Designing a nanobody against a dirigent protein

The target is a dirigent protein from a plant of the BOP clade, possibly a single domain of it. The site combines strand residues, among them Gln14, Asp25, Trp53, Leu117 and Asp118, with loop residues such as His22, Pro59, His119 and Pro120.

Target sequence: MHDVLTGATPTAVQVLNGPGGHFGDTIVIDDVLTATASRSSSAVGRAMGQYIWASAGNPELLVSMEVVLTSGPYAGSSVTVVGRDDIGAPVRELSVVGGTGQFRMATGYVLWKTVSLDHPNAVLELDVYVNP

The binder is a 122-residue nanobody with three binding loops, CDR1 to CDR3. Residues are numbered sequentially along each chain, not by an antibody scheme.

Starting design: QVQLVESGGGSVQAGGSLRLSCAASGSTSSIDGMGWYRQAPGKQRELVAAIIPYDYPNYADFVKGRFTISRDNAKNTVYLQMNSLKPEDTAVYYCKAVLKIPGRVYRYEDYWGQGTQVTVSS

Modelled complex:
Amino acid sequence: MHDVLTGATPTAVQVLNGPGGHFGDTIVIDDVLTATASRSSSAVGRAMGQYIWASAGNPELLVSMEVVLTSGPYAGSSVTVVGRDDIGAPVRELSVVGGTGQFRMATGYVLWKTVSLDHPNAVLELDVYVNP
Amino acid sequence: QVQLVESGGGSVQAGGSLRLSCAASGSTSSIDGMGWYRQAPGKQRELVAAIIPYDYPNYADFVKGRFTISRDNAKNTVYLQMNSLKPEDTAVYYCKAVLKIPGRVYRYEDYWGQGTQVTVSS
């Protein structure tokens, strides 16, 4: 997942600024998912939604996104991912709270880790575990 | 606009320590993050450490445990304490400031210092 806030074609845009700090800052995303951490590797999906700086004192995000597959046998199907992202932790766990298409009524979890962070830009690895 | 002035570079023997400083001046209220990058000859510039939102430190994997980044918000200055230096740490070290600029949407601009040489001899 490639979260790009800089350049001419960002995938993430801050739409709200919180009250006097980072708390409440809200970013809308349409991030590309690739097969590897390389931006040039095959696109496999999109992560679309938002994240919010939702802690007054810690670098913790509330993530709400739809993970849509764009290639493979499940292309067009999606899972709904919601959870707390403590970016200070090496691995973060988010919930799969539903899905569409072949993932209808899905449950599960996502293991979420930062491959690289060149503030404000990030590359994130998602290990998605879905119960049918 | 932001201007960045690095200091504290130099030569040291392996196992030694250096402390780098980067002072920001100008439109410093727009700074969203500050940090250090390095570039060895023939290599790409790489992140070493940065202070990101919530004054949270972010380190590259290769420097964790040896380097410590800190910030003096009153002076808009970041420091990099480099301990247990190795010859492979030899590079030009650049300060970067990331500014968050208001507009129709918020955008980010990078500002770079001129760099300071760090040389670690075996």
């Amino acid at each position: 997942m490639h979260d790009v806030l800089t350049g001419a074609t960002p995938t993430a845009v801050q739409v709200l600024n919180g009250p006097g700090g980072h708390f409440g800052d809200t970013i809308v995303i349409d991030d590309v998912l690739t097969a590897t951490a390389s931006r040039s590797s095959s696109a496999v999906g999109r992560a679309m939604g938002q994240y919010i700086w939702a802690s007054a004192g810690n670098p913790e995000l509330l993530v709400s996104m739809e993970v849509v597959l764009t290639s493979g046998p499940y292309a067009g199907s999606s899972v709904t991912v919601v959870g707390r992202d403590d970016i200070g932790a090496p691995v973060r766990e988010l919930s799969v709270v539903g899905g569409t298409g072949q993932f209808r009524m899905a449950t599960g979890y996502v293991l979420w880790k930062t491959v690289s962070l060149d503030h404000p830009n990030a590359v994130l690895e998602l290990d998605v575990y879905v119960n049918p | 606009q932001v201007q960045l002035v690095e200091s504290g570079g130099g030569s040291v023997q392996a196992g030694g320590s250096l402390r780098l400083s980067c002072a920001a001046s100008g439109s410093t209220s727009s700074i969203d993050g500050m940090g250090w990058y390095r570039q060895a000859p023939g290599k790409q510039r790489e992140l070493v450490a940065a202070i990101i939102p919530y004054d949270y430190p972010n380190y590259a994997d290769f420097v964790k445990g040896r380097f410590t980044i800190s910030r003096d918000n009153a002076k808009n200055t970041v420091y990099l304490q480099m301990n247990s230096l190795k010859p492979e740490d030899t590079a030009v070290y650049y300060c970067k400031a990331v500014l968050k600029i208001p507009g129709r949407v918020y955008r980010y601009e990078d500002y770079w210092g001129q760099g300071t040489q760090v040389t670690v001899s075996s």

All structures and outcomes here are model predictions, and none comes from an experiment. Each variant is made from the running best, initially the starting design, and compared with it.

Problem: Is predicted binding better after N58E + V98H, or not?

Solution: Not. It is far worse. In the starting design, Asn58 in CDR2 rests against target Leu117 and hydrogen-bonds to its backbone, while Val98 in CDR3 lies against target His119. The variant cannot be placed reliably, so its contacts are unknown and neither replacement can be singled out.

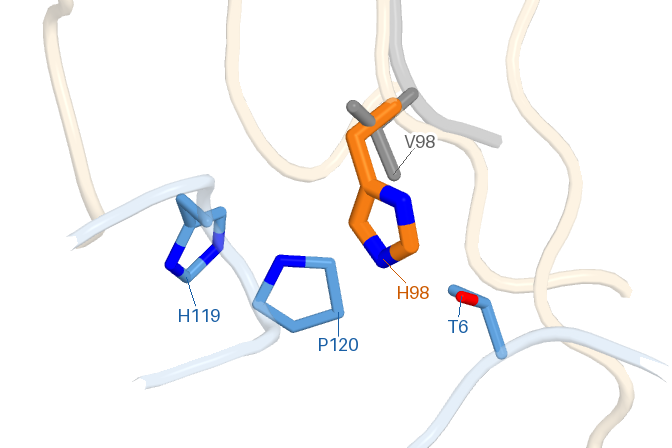
Close-up of V98H near target Thr6, His119 and Pro120, with the old side chain gray, the new one orange and target residues blue. Dashes in these pictures mark polar contacts in a single prediction; some don't hold up in repeat predictions, and the text doesn't count them.

Problem: How would you characterise the impact of Y54Q + Y106M on the modelled bound state?

Solution: The bound state is predicted to be destabilised. Tyr54 in CDR2 spreads over target His22, Trp53 and the loop from Ser55 to Pro59, and Tyr106 in CDR3 covers target Gln14 and Asn17. Flexible chains may be poor substitutes for these broad rings, but the variant's position is too uncertain to tell.

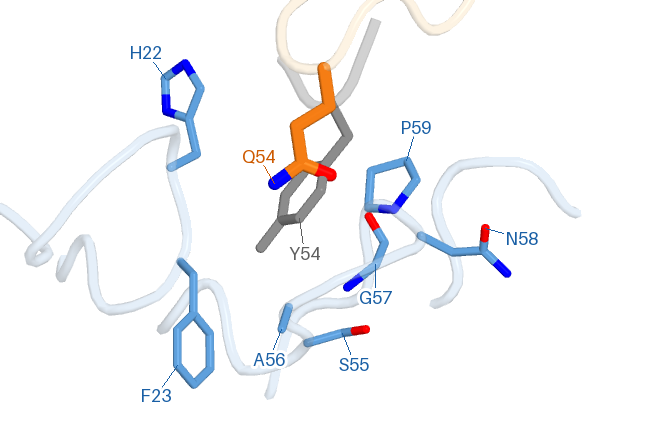
Close-up of Y54Q near target His22, Phe23 and Ser55 to Pro59.

Problem: How does the G33L + Y108L variant compare with the running best in predicted affinity?

Solution: It matches it closely and is not kept. In CDR1, Gly33 only grazes target His119, whereas leucine reaches both His119 and Pro120. In CDR3, Leu108 meets target Leu5 and Pro120 as tyrosine does. New framework contacts with target His119 appear, but binder Asp32 loses its hydrogen bonds to target His22 and His119, so gains and losses may cancel.

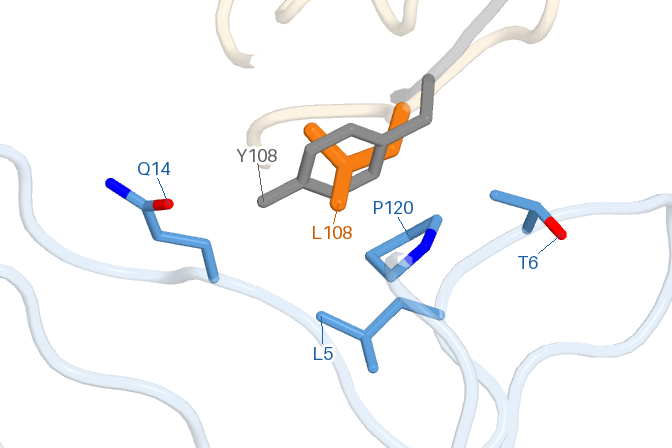
Close-up of Y108L near target Leu5, Thr6, Gln14 and Pro120.

Problem: Can D32H + V105Y be regarded as beneficial for predicted engagement of the target?

Solution: No, it is strongly detrimental. Asp32 in CDR1 hydrogen-bonds to target His22 and His119, and Val105 in CDR3 sits against target Val13. Both replacements add bulk, but no dependable complex emerges to show whether either crowds the target.

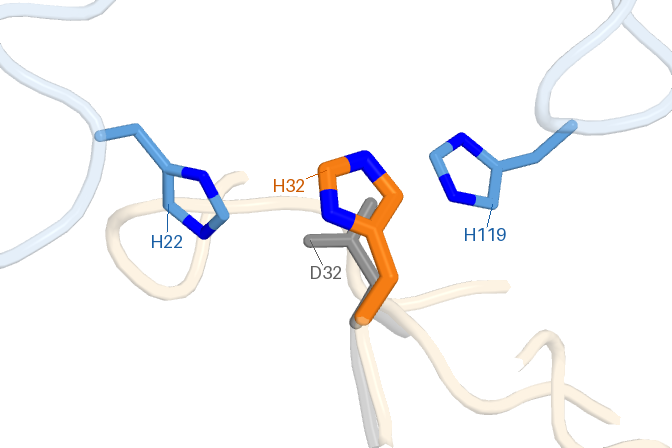
Close-up of D32H near target His22 and His119.

Problem: Is the G35D + N58Y variant a gain or a loss for predicted binding?

Solution: Seemingly a gain, and it becomes the running best. Gly35 in CDR1 has no lasting target contact, but aspartate there touches and hydrogen-bonds to target His119, while binder Asp32 gives up its own bond to that histidine. Tyr58 loses asparagine's backbone hydrogen bond yet still lies against target Leu117, now joined by framework Leu47. A polar partner for histidine and a ring against leucine both make chemical sense, and either could explain the gain.

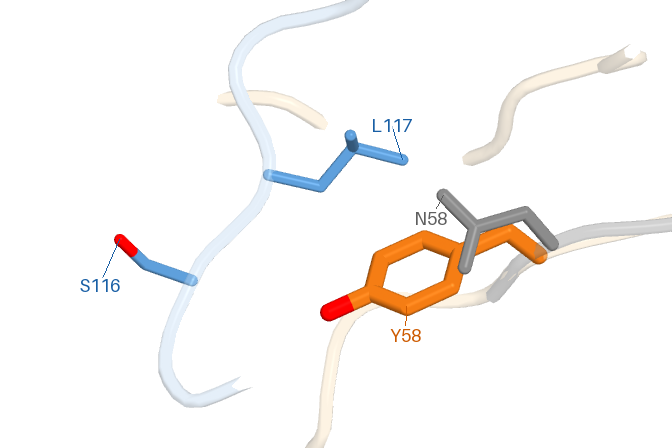
Close-up of N58Y near target Ser116 and Leu117.

Problem: How would P53A change the binder's modelled engagement with the target?

Solution: It weakens predicted engagement. Pro53 in CDR2 contacts target His22 and Trp53, and alanine keeps only Trp53. The neighbouring binder Tyr54 also loses target Trp53 and Ser55, including its hydrogen bond to the Ser55 backbone. Proline's rigid ring probably helps hold the loop so that the tyrosine seats well.

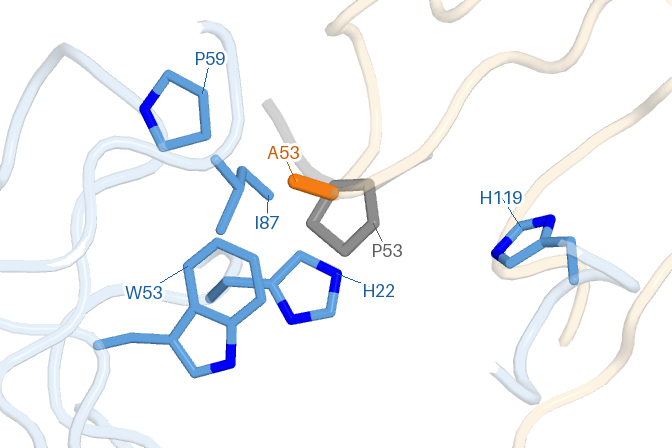
Close-up of P53A near target His22, Trp53, Pro59, Ile87 and His119.

Problem: Is predicted binding better after K96H + V105M, or not?

Solution: Not better; about unchanged, so the running best stands. Lys96 in CDR3 forms a salt bridge with target Asp118 and a hydrogen bond to the His119 backbone, while histidine merely brushes His119. Met105 preserves valine's contact with target Val13. Either the salt bridge contributes little or the methionine compensates.

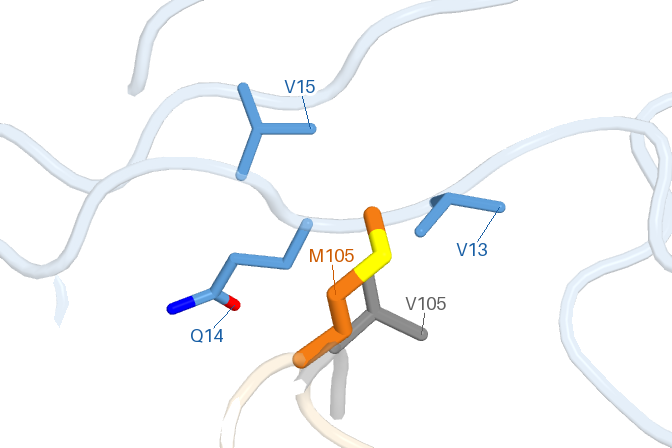
Close-up of V105M near target Val13, Gln14 and Val15.

Problem: What impact does Y106L have on the modelled bound state?

Solution: It is predicted to destabilise it. Binder Tyr106 lies over target Gln14 and Asn17 and hydrogen-bonds to Asn17. Leucine retains only Gln14, and contacts elsewhere shift. This polar patch seems to suit a long, flat side chain that can also form a hydrogen bond.

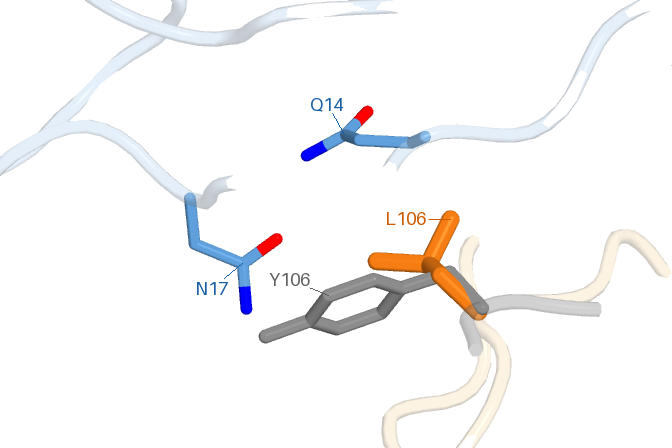
Close-up of Y106L near target Gln14 and Asn17.

Problem: How does the I51T variant compare with the running best in expected affinity?

Solution: It falls short. Ile51 in CDR2 scarcely meets target His119, and threonine makes no consistent contact, so direct contacts explain little. Binder Tyr54, however, leaves target Ser55 and Gly57 and moves its hydrogen bond to the backbone of target His22. Isoleucine may support the loop from within.

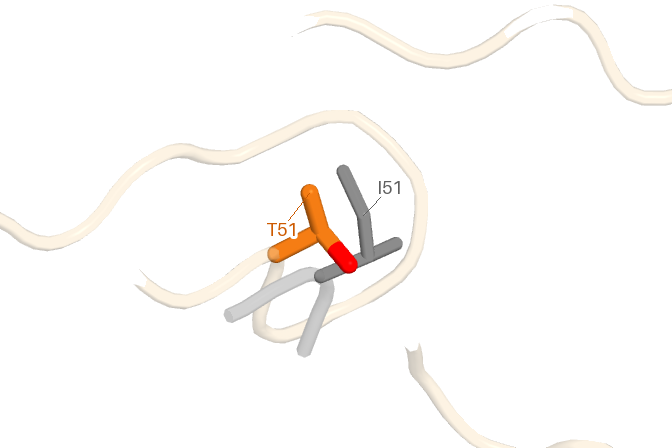
Close-up of I51T, with no target residue near enough to be drawn.

Problem: Is I52L + Y54L beneficial for predicted engagement?

Solution: No, it is detrimental. In CDR2, Ile52 contacts target Ile87 and His119, while leucine here keeps only His119. Leu54 holds on to target Asn58 and Pro59 but gives up tyrosine's contacts with His22, Trp53, Ser55 and Gly57, along with the hydrogen bond. The larger loss is at position 54, though this pair alone cannot assign the cause.

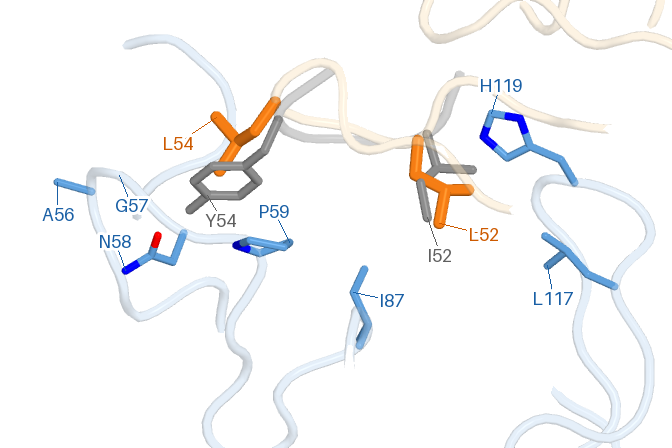
Close-up of I52L + Y54L near target Ala56 to Pro59, Ile87, Leu117 and His119.

Problem: In your view, is Y56R + Y58V a gain or a loss for modelled binding?

Solution: Seemingly a loss. Tyr56 in CDR2 rests on target Pro59 and Gly88 and hydrogen-bonds to the Gly88 backbone, whereas arginine keeps only Pro59. Val58 hardly reaches target Leu117, and binder Tyr54 slips off target His22 and Ser55. Both rings plausibly cover these uncharged surfaces better than their replacements do.

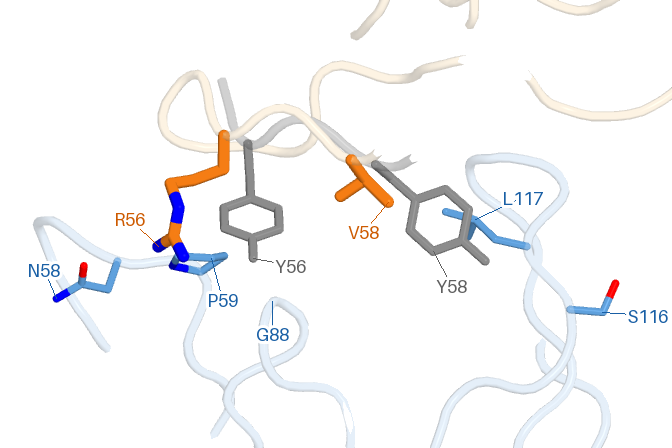
Close-up of Y56R + Y58V near target Asn58, Pro59, Gly88, Ser116 and Leu117.

Problem: How would I52N + Y54F alter predicted engagement?

Solution: It weakens it greatly. Asn52 puts a polar amide where the binder meets hydrophobic target Ile87, and Phe54 lacks the hydroxyl that probably bonds to the backbone of target Ser55. Either could matter, but the model finds no trustworthy arrangement to inspect.

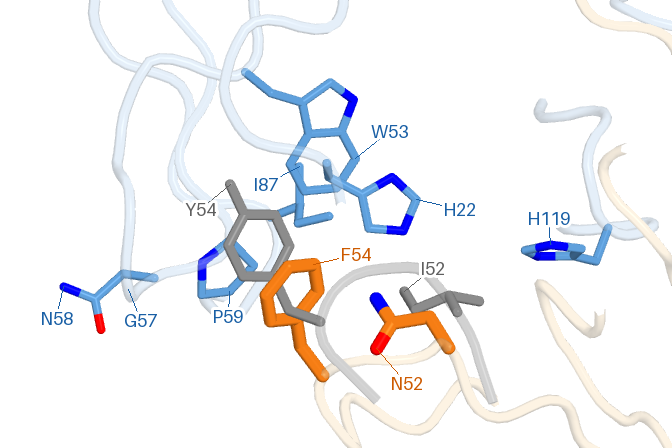
Close-up of I52N + Y54F near target His22, Trp53, Gly57 to Pro59, Ile87 and His119.

Problem: Is computed binding better after Y54R + Y108I, or not?

Solution: Not. It is much worse. Arg54 touches target His22 and Phe23, abandoning tyrosine's contacts with Trp53 and the Ser55 to Pro59 loop. Ile108 keeps tyrosine's partners, target Leu5, Thr6 and Pro120. Suspicion therefore falls on position 54, although neither replacement is tested alone.

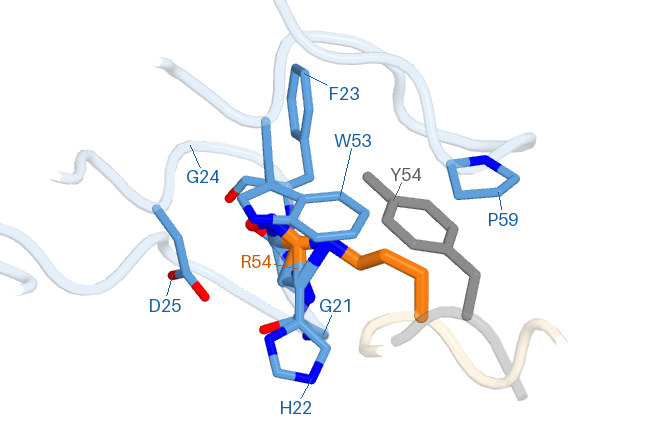
Close-up of Y54R near target Gly21 to Asp25, Trp53 and Pro59.

Problem: How would you characterise the impact of I52L alone on the modelled bound state?

Solution: The bound state is predicted to be stabilised, and this variant becomes the running best. Leu52 retains target Ile87 and His119 and adds Leu117. It is as hydrophobic as isoleucine but branches farther from the backbone, which apparently fits this spot better. The result also points to Y54L as the liability in the earlier I52L + Y54L pair.

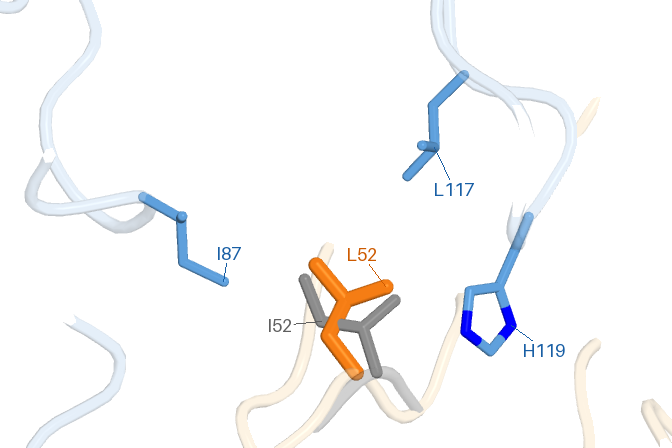
Close-up of I52L near target Ile87, Leu117 and His119.

Problem: How does the Y108H variant compare with the running best in predicted affinity?

Solution: It outperforms it and is carried forward. Binder His108 keeps target Leu5 and Pro120 but lets go of Thr6. Nearby, binder Tyr106 gains target Val15 and Leu16, while binder Lys100 loses a hydrogen bond to target Gln14. The smaller ring may let CDR3 settle along that strand, so the benefit could be indirect.

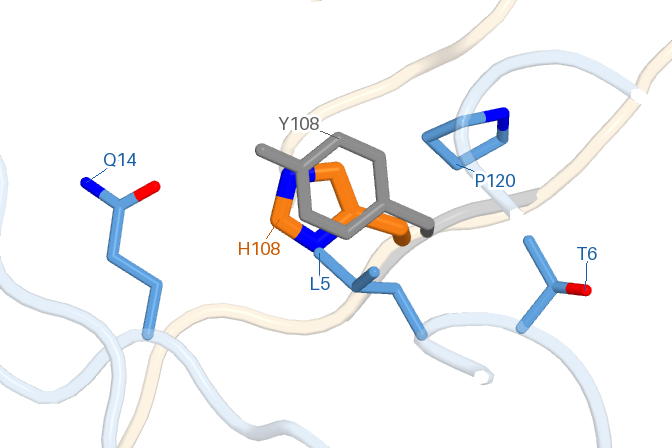
Close-up of Y108H near target Leu5, Thr6, Gln14 and Pro120.

Problem: Can P53M + K100N be regarded as beneficial for modelled engagement?

Solution: No, it is predicted to be highly detrimental. Binder Met53 still meets target His22 and Trp53 but lacks proline's rigidity. Lys100 in CDR3 touches target Gln14, hydrogen-bonds to Asn17 and forms a salt bridge with Asp25, whereas the short, neutral asparagine offers only a hydrogen bond to Gln14. Binder Asp32 and Leu52 also lose target His22 and Ile87, respectively. Loop shape and lost charge may both contribute.

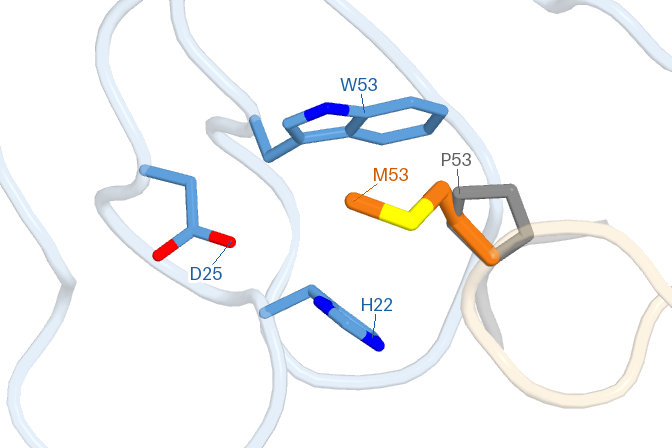
Close-up of P53M near target His22, Asp25 and Trp53.

Problem: Would you call D32Y + G33S a gain or a loss for predicted binding?

Solution: Seemingly a gain, and it is the new running best. In CDR1, Tyr32 trades aspartate's hydrogen bond to target His22 for a ring resting against it. Ser33, like glycine, only skims target His119. In CDR3, Lys100 regains its bond to target Gln14, and His108 and Asp110 reach target Thr6, though Val98 leaves target His119. Contact between the two rings is a plausible reason, but the replacements are not separated.

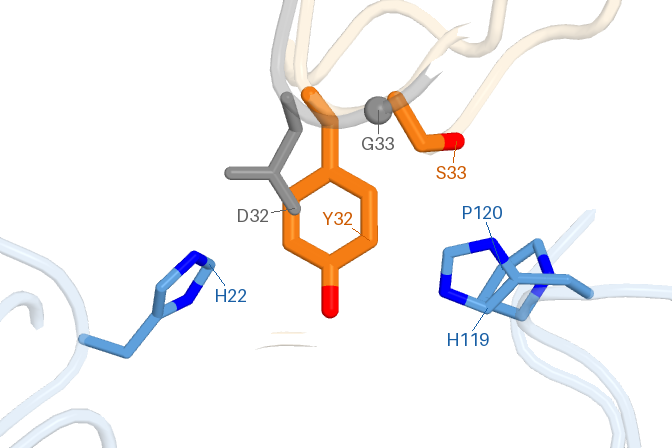
Close-up of D32Y + G33S near target His22, His119 and Pro120.

Problem: How would K100H change the binder's expected engagement with the target?

Solution: It weakens predicted engagement sharply, leaving no credible placement for the binder. Binder Lys100 hydrogen-bonds to target Gln14 and Asn17 and pairs with Asp25. Histidine is shorter and mostly neutral. Together with the variant containing K100N, this suggests that the position needs both reach and positive charge.

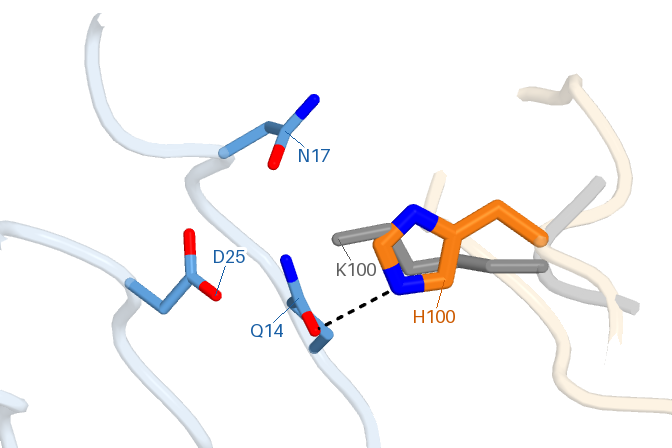
Close-up of K100H near target Gln14, Asn17 and Asp25.

The overall best design carries D32Y + G33S + G35D + I52L + N58Y + Y108H. It is predicted to bind far better than the starting design, and its interface is modelled with confidence.

Final design: QVQLVESGGGSVQAGGSLRLSCAASGSTSSIYSMDWYRQAPGKQRELVAAILPYDYPYYADFVKGRFTISRDNAKNTVYLQMNSLKPEDTAVYYCKAVLKIPGRVYRHEDYWGQGTQVTVSS

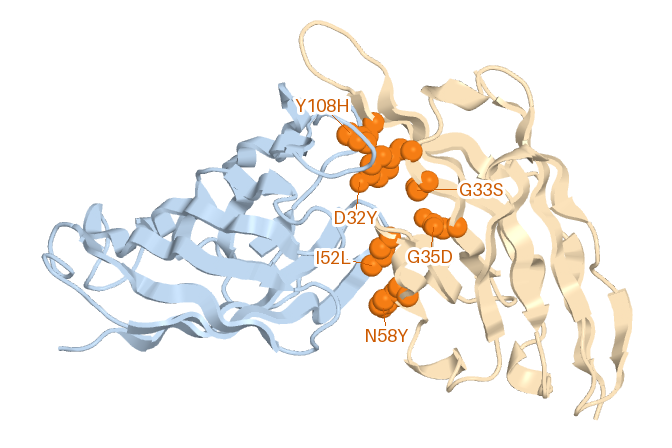
The whole final complex, with the target pale blue, the binder pale orange and side chains that differ from the start as orange spheres.

For this target, the predictions favor a well-supported CDR2 rich in rings. Binder Ile51 and Pro53 appear to position Tyr54 across target His22, Trp53 and the Ser55 to Pro59 loop, while binder Leu52 supplies a hydrophobic fit against target Ile87 and His119. In CDR3, they favor a long, positive Lys100 facing target Asp25, Tyr106 along target Gln14 to Asn17, and a compact His108 beside target Leu5 and Thr6.

Evidence from paired replacements is less certain, but it favors binder Tyr32 against target His22, Asp35 bonding to target His119, Tyr56 on target Pro59 and Gly88, and Tyr58 on target Leu117. Binder positions 33, 96 and 105 appear to tolerate some change. The predictions argue against shortening or neutralising binder Lys100, giving up the tyrosines at 54 and 106, and disturbing the residues that shape CDR2, even one that hardly contacts the target.